User: What surface does this minibinder cover on its target, a DUF4376 domain-containing protein from Ralstonia?

Target sequence: MEYQLGSNDTVVRLDDNAIIPADPDNADYREYLAWVEAGNTAMPRSSQTSADAKSAQVTIVETAYRAAAQQPVSYMQTMFQADVASQAGVAKALVAGAPLPPDFFWLDAANRRVPMTFVQLQGLAGAMLAQRQAAFAKKTTLKERIRNAEADEDVQAVTWD

Starting binder: QEPFGMSIESLESFAKPQMKDAKELREEGEEGSEETKKELEFILTDIANVLILLIVLIKQEEEEEEEEQ

Backbone model:
Amino acid sequence: MEYQLGSNDTVVRLDDNAIIPADPDNADYREYLAWVEAGNTAMPRSSQTSADAKSAQVTIVETAYRAAAQQPVSYMQTMFQADVASQAGVAKALVAGAPLPPDFFWLDAANRRVPMTFVQLQGLAGAMLAQRQAAFAKKTTLKERIRNAEADEDVQAVTWD
Amino acid sequence: QEPFGMSIESLESFAKPQMKDAKELREEGEEGSEETKKELEFILTDIANVLILLIVLIKQEEEEEEEEQ
């Protein structure tokens, strides 16, 4: 078990990057103190750790963004898949244009056939687009906060939720 | 009523920051990070889908102009 000094007297447990407050009632902090008493020394706080912390947090935010942008969407009182392939399929059908083939349908998230007009297919594309736009805007805001943070504690406080 | 809830101008305005992100990610991805490559691929795919929707709107605008003439 290795530790590094963090900001505001915190300690970072390097195995899992847990931020441990300097609170004698905290079990992780007591474990750290016992480790020090055994003759060990935490790594010093460094600006390289801050750069690595920002990179790791950006990855966390971007991963959440890609998941949020691909969640099923609610449309026509059911749920439709909105993963990248589904979005490409809807866009491709729209480019082909009206009129749609007779008995045209789209599969919902439960693989049920939903009869759909061209205008309804445009609405489905709009629902998918709105979700991606909202997710992209949220990612952009969170990454700006990460970029502007000056301490590791502030970096790791930037979460998707 | 606009088909995707967005005008041509609004879709273009959405695509611009995505292109900026893609450029930044491409420059970083040259170092081989798998996470950077995942994000870059996702953003480029999203840009492509937005551009396809722009094509749909442009075609509809041309049809409306022909009907008015």

Reply: It covers a helical surface. The target offers a charged patch around Glu62, Arg66 and Lys139, a nonpolar stretch around Ala91, Leu94 and Val95, and a helix face bearing Leu129, Arg132 and Phe136. The binder meets these with two helices and an N-terminal loop. All structures and binding effects here are predictions from computer models, not measurements.

User: What does Phe14Lys do in the binder's first helix?

Reply: The predicted effect is strongly negative. Phe14 lies against the target's Leu129, Gln133 and Phe136, whereas the lysine variant has no reliable placement on the target. A charged, flexible side chain is probably a poor replacement for a ring on this largely nonpolar patch.

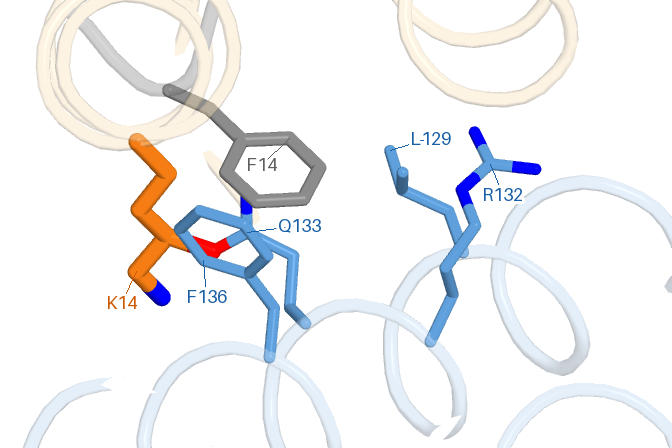
Phe14Lys near the target's Leu129, Arg132, Gln133 and Phe136, with the old side chain gray, the new one orange and target residues blue. Dashes in these pictures mark polar contacts in a single prediction; some don't hold up in repeat predictions, and the text doesn't count them.

User: And Asp46Thr, in the second helix?

Reply: It comes out far behind the starting design in the prediction. Asp46 forms a salt bridge with the target's Arg132, and with threonine the binding arrangement becomes uncertain. Threonine has no negative charge to offer the arginine, which suggests that this pairing helps anchor the binder.

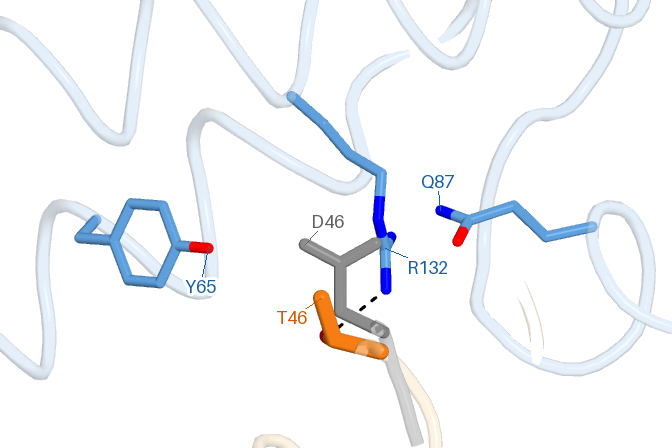
Asp46Thr with the target's Tyr65, Gln87 and Arg132.

User: What about Glu35Asn, earlier in that helix?

Reply: Predicted binding is improved. Glu35 touches the target's Thr59 and forms a salt bridge with Arg66. Asparagine still touches Thr59 and hydrogen-bonds to both Glu62 and Arg66. A neutral amide can donate and accept hydrogen bonds, so it may suit these oppositely charged neighbors better than an acid. The binder's Gln60 also gains a hydrogen bond to the target's Gln122. This variant becomes the best design so far.

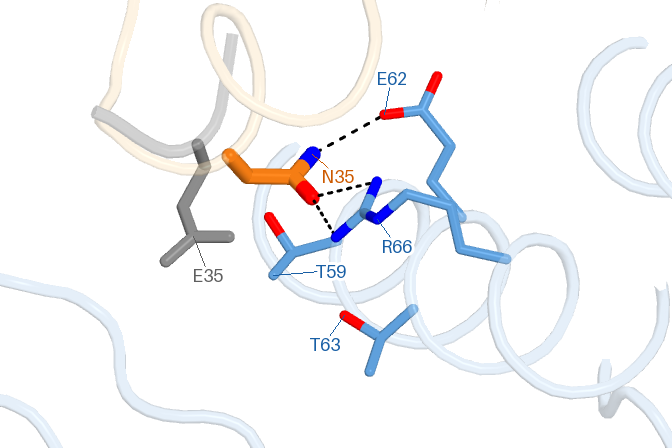
Glu35Asn with the target's Thr59, Glu62, Thr63 and Arg66.

User: Suppose that design takes Gln1Glu at the N-terminus and Glu39Leu in the second helix.

Reply: Together they sharply reduce predicted binding. Position 1 has no lasting target contact with either residue. Glu39 lies against the target's Glu62 and Tyr65 and forms salt bridges with Arg66 and Lys139. Leucine touches Glu62, Tyr65 and Arg66 but forms no polar bonds. A greasy side chain among these charges is a plausible cause, though the substitutions are not separated. Neither is kept.

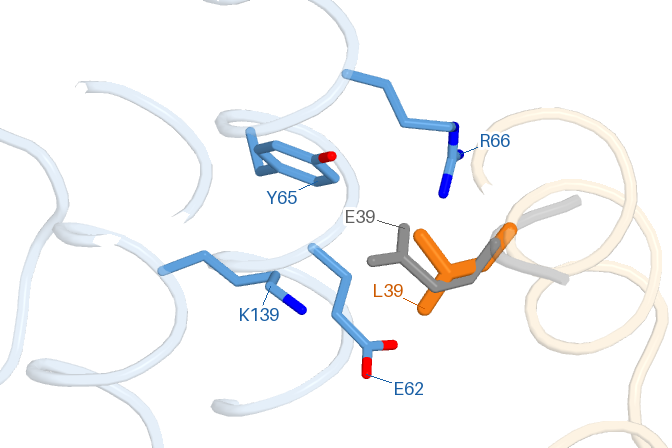
Glu39Leu with the target's Glu62, Tyr65, Arg66 and Lys139.

User: How does Pro17Ala fare in the first helix?

Reply: It comes out far ahead in the prediction. Both residues touch the target's Phe136, so the contacts do not explain the gain. Proline lacks the backbone NH needed for regular helical hydrogen bonding, and alanine may steady the helix facing Phe136. The best design so far now carries Asn35 and Ala17.

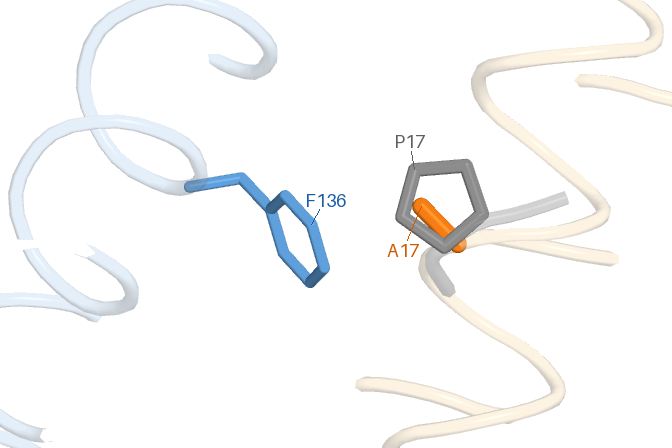
Pro17Ala beside the target's Phe136.

User: What happens with Glu39Ser?

Reply: Predicted binding is essentially unchanged. Serine replaces the glutamate's salt bridges with a hydrogen bond to the target's Arg66 and removes a negative charge beside Glu62. Elsewhere, the binder's Asp21 and Glu24 gain salt bridges with the target's Lys143 and Arg147, while its Asn35 loses the bond to Glu62. These shifts may cancel, and the salt bridges at position 39 appear dispensable. Glu39 stays.

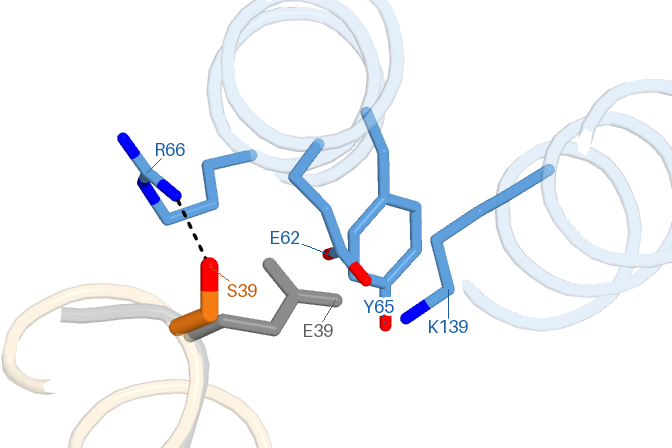
Glu39Ser with the target's Glu62, Tyr65, Arg66 and Lys139.

User: And Asp21Tyr, in the first helix?

Reply: The prediction puts it level with the best design so far. Asp21 touches the target's Phe136 and pairs with Lys139. Tyrosine rests against both and hydrogen-bonds to Glu62 and Lys143, while the binder's Glu39 loses its own bridge to Lys139. The new contacts seem only to offset the lost charge pairs, and Asp21 is retained.

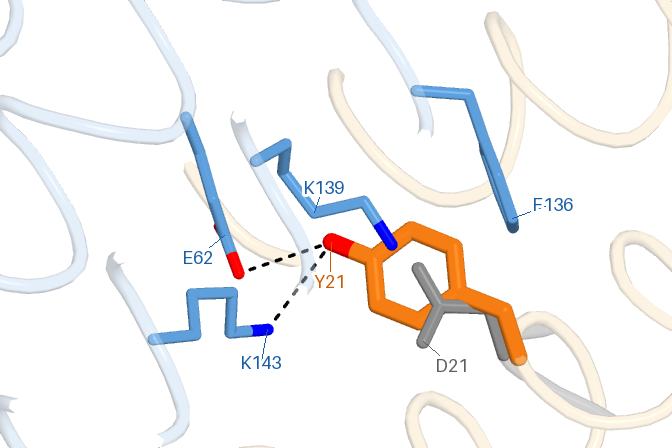
Asp21Tyr with the target's Glu62, Phe136, Lys139 and Lys143.

User: Does Gln60Asn, late in the second helix, make a difference?

Reply: There is no appreciable predicted effect. The shorter amide loses the hydrogen bond to the target's Gln122 and finds no stable partner, while the binder's Asp21 gains a salt bridge with Lys143. The lost bond probably contributes little. Gln60 remains.

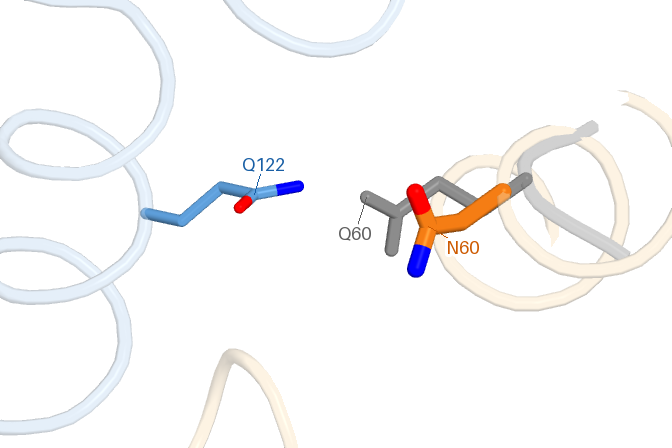
Gln60Asn near the target's Gln122.

User: What about Gln18Arg, in the first helix?

Reply: Predicted binding is greatly reduced. Gln18 sits against the target's Phe136, but the arginine variant cannot be placed with confidence, so its contacts are unknown. A longer, positive side chain might crowd this spot or be repelled by the target's nearby Lys139. Gln18 is kept.

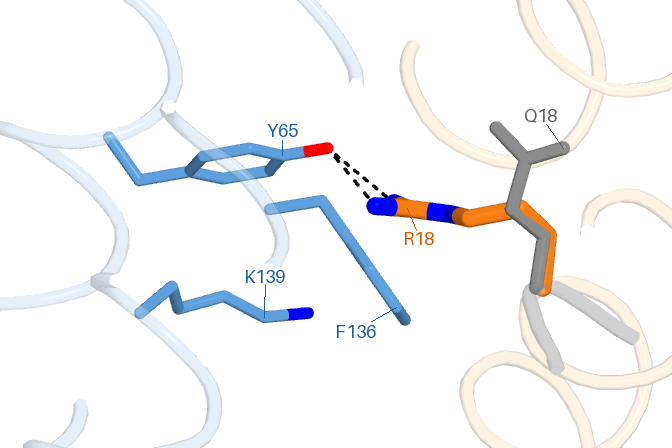
Gln18Arg with the target's Tyr65, Phe136 and Lys139.

User: And Glu30Ala, in the loop between the helices?

Reply: It leaves predicted binding about where it is. Glu30 only grazes the target's Ser55, and alanine makes no persistent contact. This position seems peripheral, and the substitution is not carried forward.

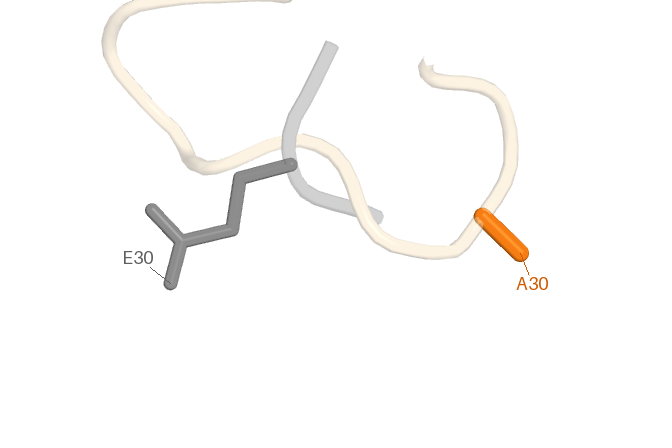
Glu30Ala, with the old binder laid onto the new pose and no target residue close enough to be drawn.

User: What does Ile52Asn do in the second helix?

Reply: The predicted effect is negative, and large. Asparagine touches the target's Ala91 and Val95 just as isoleucine does, but their nonpolar side chains offer an amide no hydrogen bonds. The binder's Phe4 and Leu11 also lose contact with the target's Leu94 and Leu129, respectively. New salt bridges to the target's Arg147 apparently cannot make up for poorer hydrophobic packing. Ile52 stays.

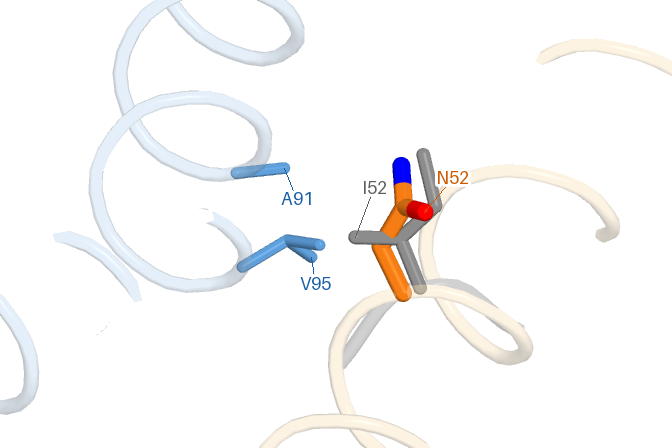
Ile52Asn with the target's Ala91 and Val95.

User: How does Glu39Tyr compare?

Reply: It falls far behind the best design so far in the prediction. Tyrosine touches the target's Glu62 and Tyr65 and hydrogen-bonds to Lys139, but loses the link to Arg66. Farther away, the binder's Phe4 leaves the target's Leu94 and Ala125, and its Leu53 leaves Ala91. Since serine is tolerated, lost charge alone is an unlikely explanation. Together with the leucine variant, this suggests that bulky, largely nonpolar residues fit poorly here. Glu39 is retained.

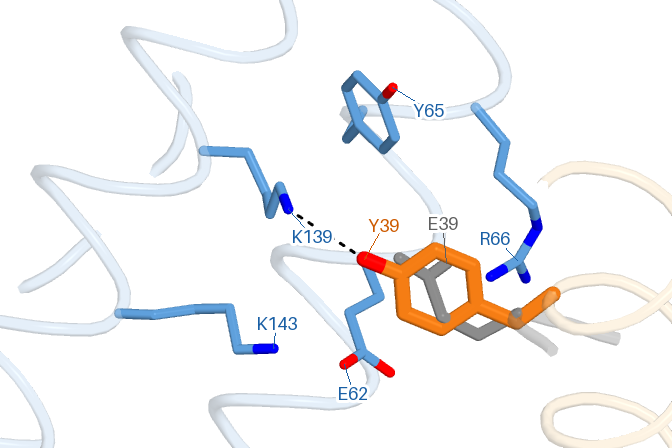
Glu39Tyr with the target's Glu62, Tyr65, Arg66, Lys139 and Lys143.

User: What if Ala17Pro in the first helix is combined with Asn49Phe in the second?

Reply: Predicted binding is reduced. Asn49 touches the target's Ala88, while phenylalanine reaches Gln87, Ala91, Ala125, Met128 and Leu129. Position 17 touches the target's Phe136 either way. Restoring proline undoes an earlier large gain and may account for the decline, but the ring's own effect is not isolated. The pair is dropped.

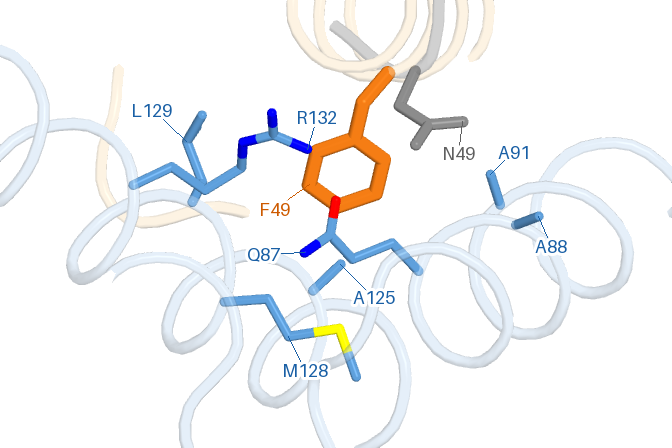
Asn49Phe with the target's Gln87, Ala88, Ala91, Ala125, Met128 and Leu129.

User: And Asn49Phe with Val56Leu, both in the second helix?

Reply: This pair comes out ahead in the prediction. Phe49 trades the target's Ala88 for Gln87, Ala91, Ala125 and Leu129, plausibly filling a mostly nonpolar space between target helices. Val56 touches the target's Leu94 and Val95, whereas leucine touches only Leu94. The binder's Asp46 gains a hydrogen bond to the target's Gln87, although its Ile52 loses Val95 and its Leu53 loses Ala91. Neither substitution can take sole credit, and both join the best design so far.

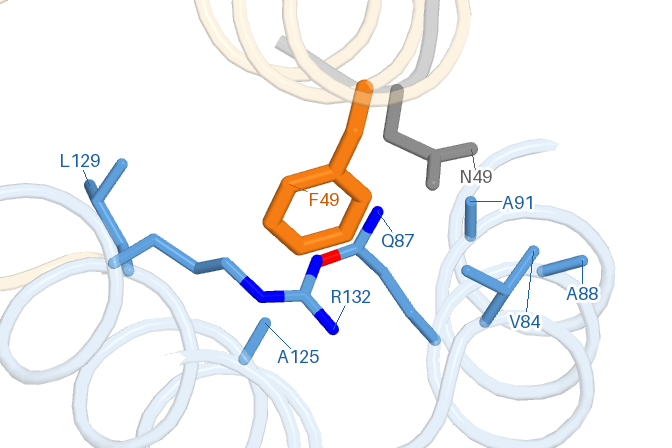
Asn49Phe with the target's Gln87, Ala88, Ala91, Ala125 and Leu129.

User: What about Glu31Gly in the connecting loop, together with Phe42Leu in the second helix?

Reply: Their combined predicted effect is neutral. Position 31 has no regular target contact before or after. Leu42 keeps the target's Tyr65 and Arg66 but gives up the ring's contacts with Ala69, Gln70, Val84 and Arg132. The binder's Thr45 and Phe14 pick up Val84 and Arg132, respectively, which may compensate. Neither substitution is adopted.

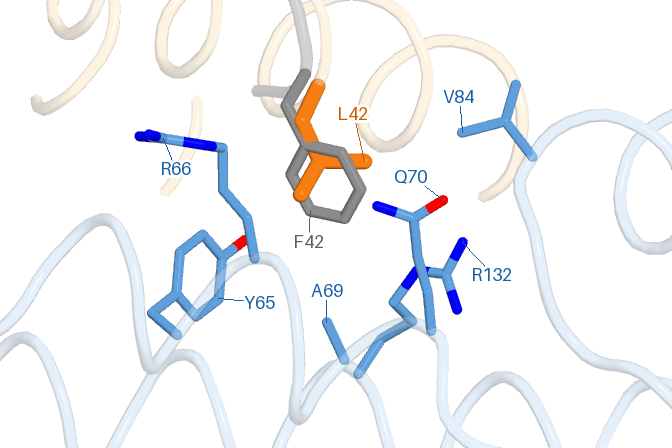
Phe42Leu with the target's Tyr65, Arg66, Ala69, Gln70, Val84 and Arg132.

User: What does Phe14Thr do?

Reply: Predicted binding is reduced. Threonine touches and hydrogen-bonds to the target's Gln133 but loses the ring's contacts with Leu129 and Phe136. The binder's Thr45 gains a hydrogen bond to the target's Arg132, and its Asp46 switches from Gln87 to Tyr65. As with lysine, a polar residue seems unable to replace the ring's nonpolar surface, so Phe14 stays.

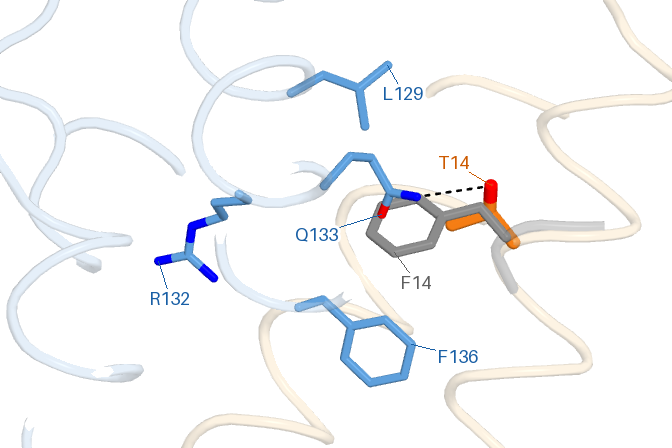
Phe14Thr with the target's Leu129, Arg132, Gln133 and Phe136.

User: Which design is best overall?

Reply: The one carrying Pro17Ala, Glu35Asn, Asn49Phe and Val56Leu. Its predicted binding is greatly improved over the start, and its interface is modelled with confidence.

Final binder: QEPFGMSIESLESFAKAQMKDAKELREEGEEGSENTKKELEFILTDIAFVLILLILLIKQEEEEEEEEQ

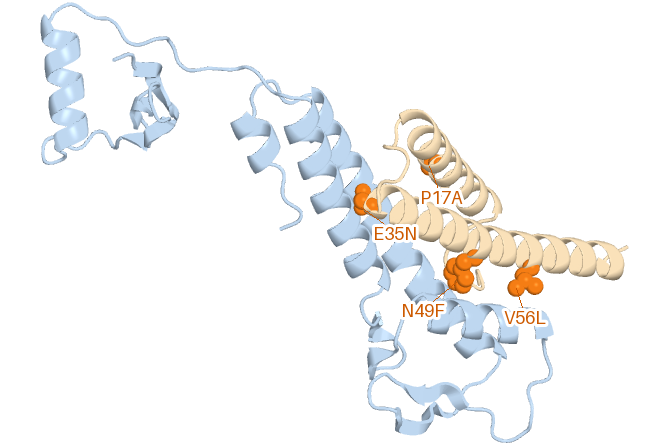
The whole final complex, with the target pale blue, the binder pale orange and the side chains that differ from the start as orange spheres.

User: So what does this target want from a binder?

Reply: The predictions favor hydrophobic packing supported by well-placed polar groups. In the binder's first helix, they favor Phe14 against the target's Leu129 and Phe136, with helix-friendly Ala17 and neutral Gln18 also facing Phe136. In the second, they favor acidic Asp46 at the target's Arg132 and nonpolar Ile52 at Ala91, with Phe49 and Leu56 supported as a pair. At the target's Glu62 and Arg66, they favor a neutral amide at binder position 35 and accept glutamate or serine at 39.

Binder positions 21, 30 and 60 look more forgiving, as do 31 and 42 when changed together. The predictions argue against lysine or threonine at 14, proline at 17, arginine at 18, bulky and largely nonpolar residues at 39, losing the acid at 46, and a polar amide at 52.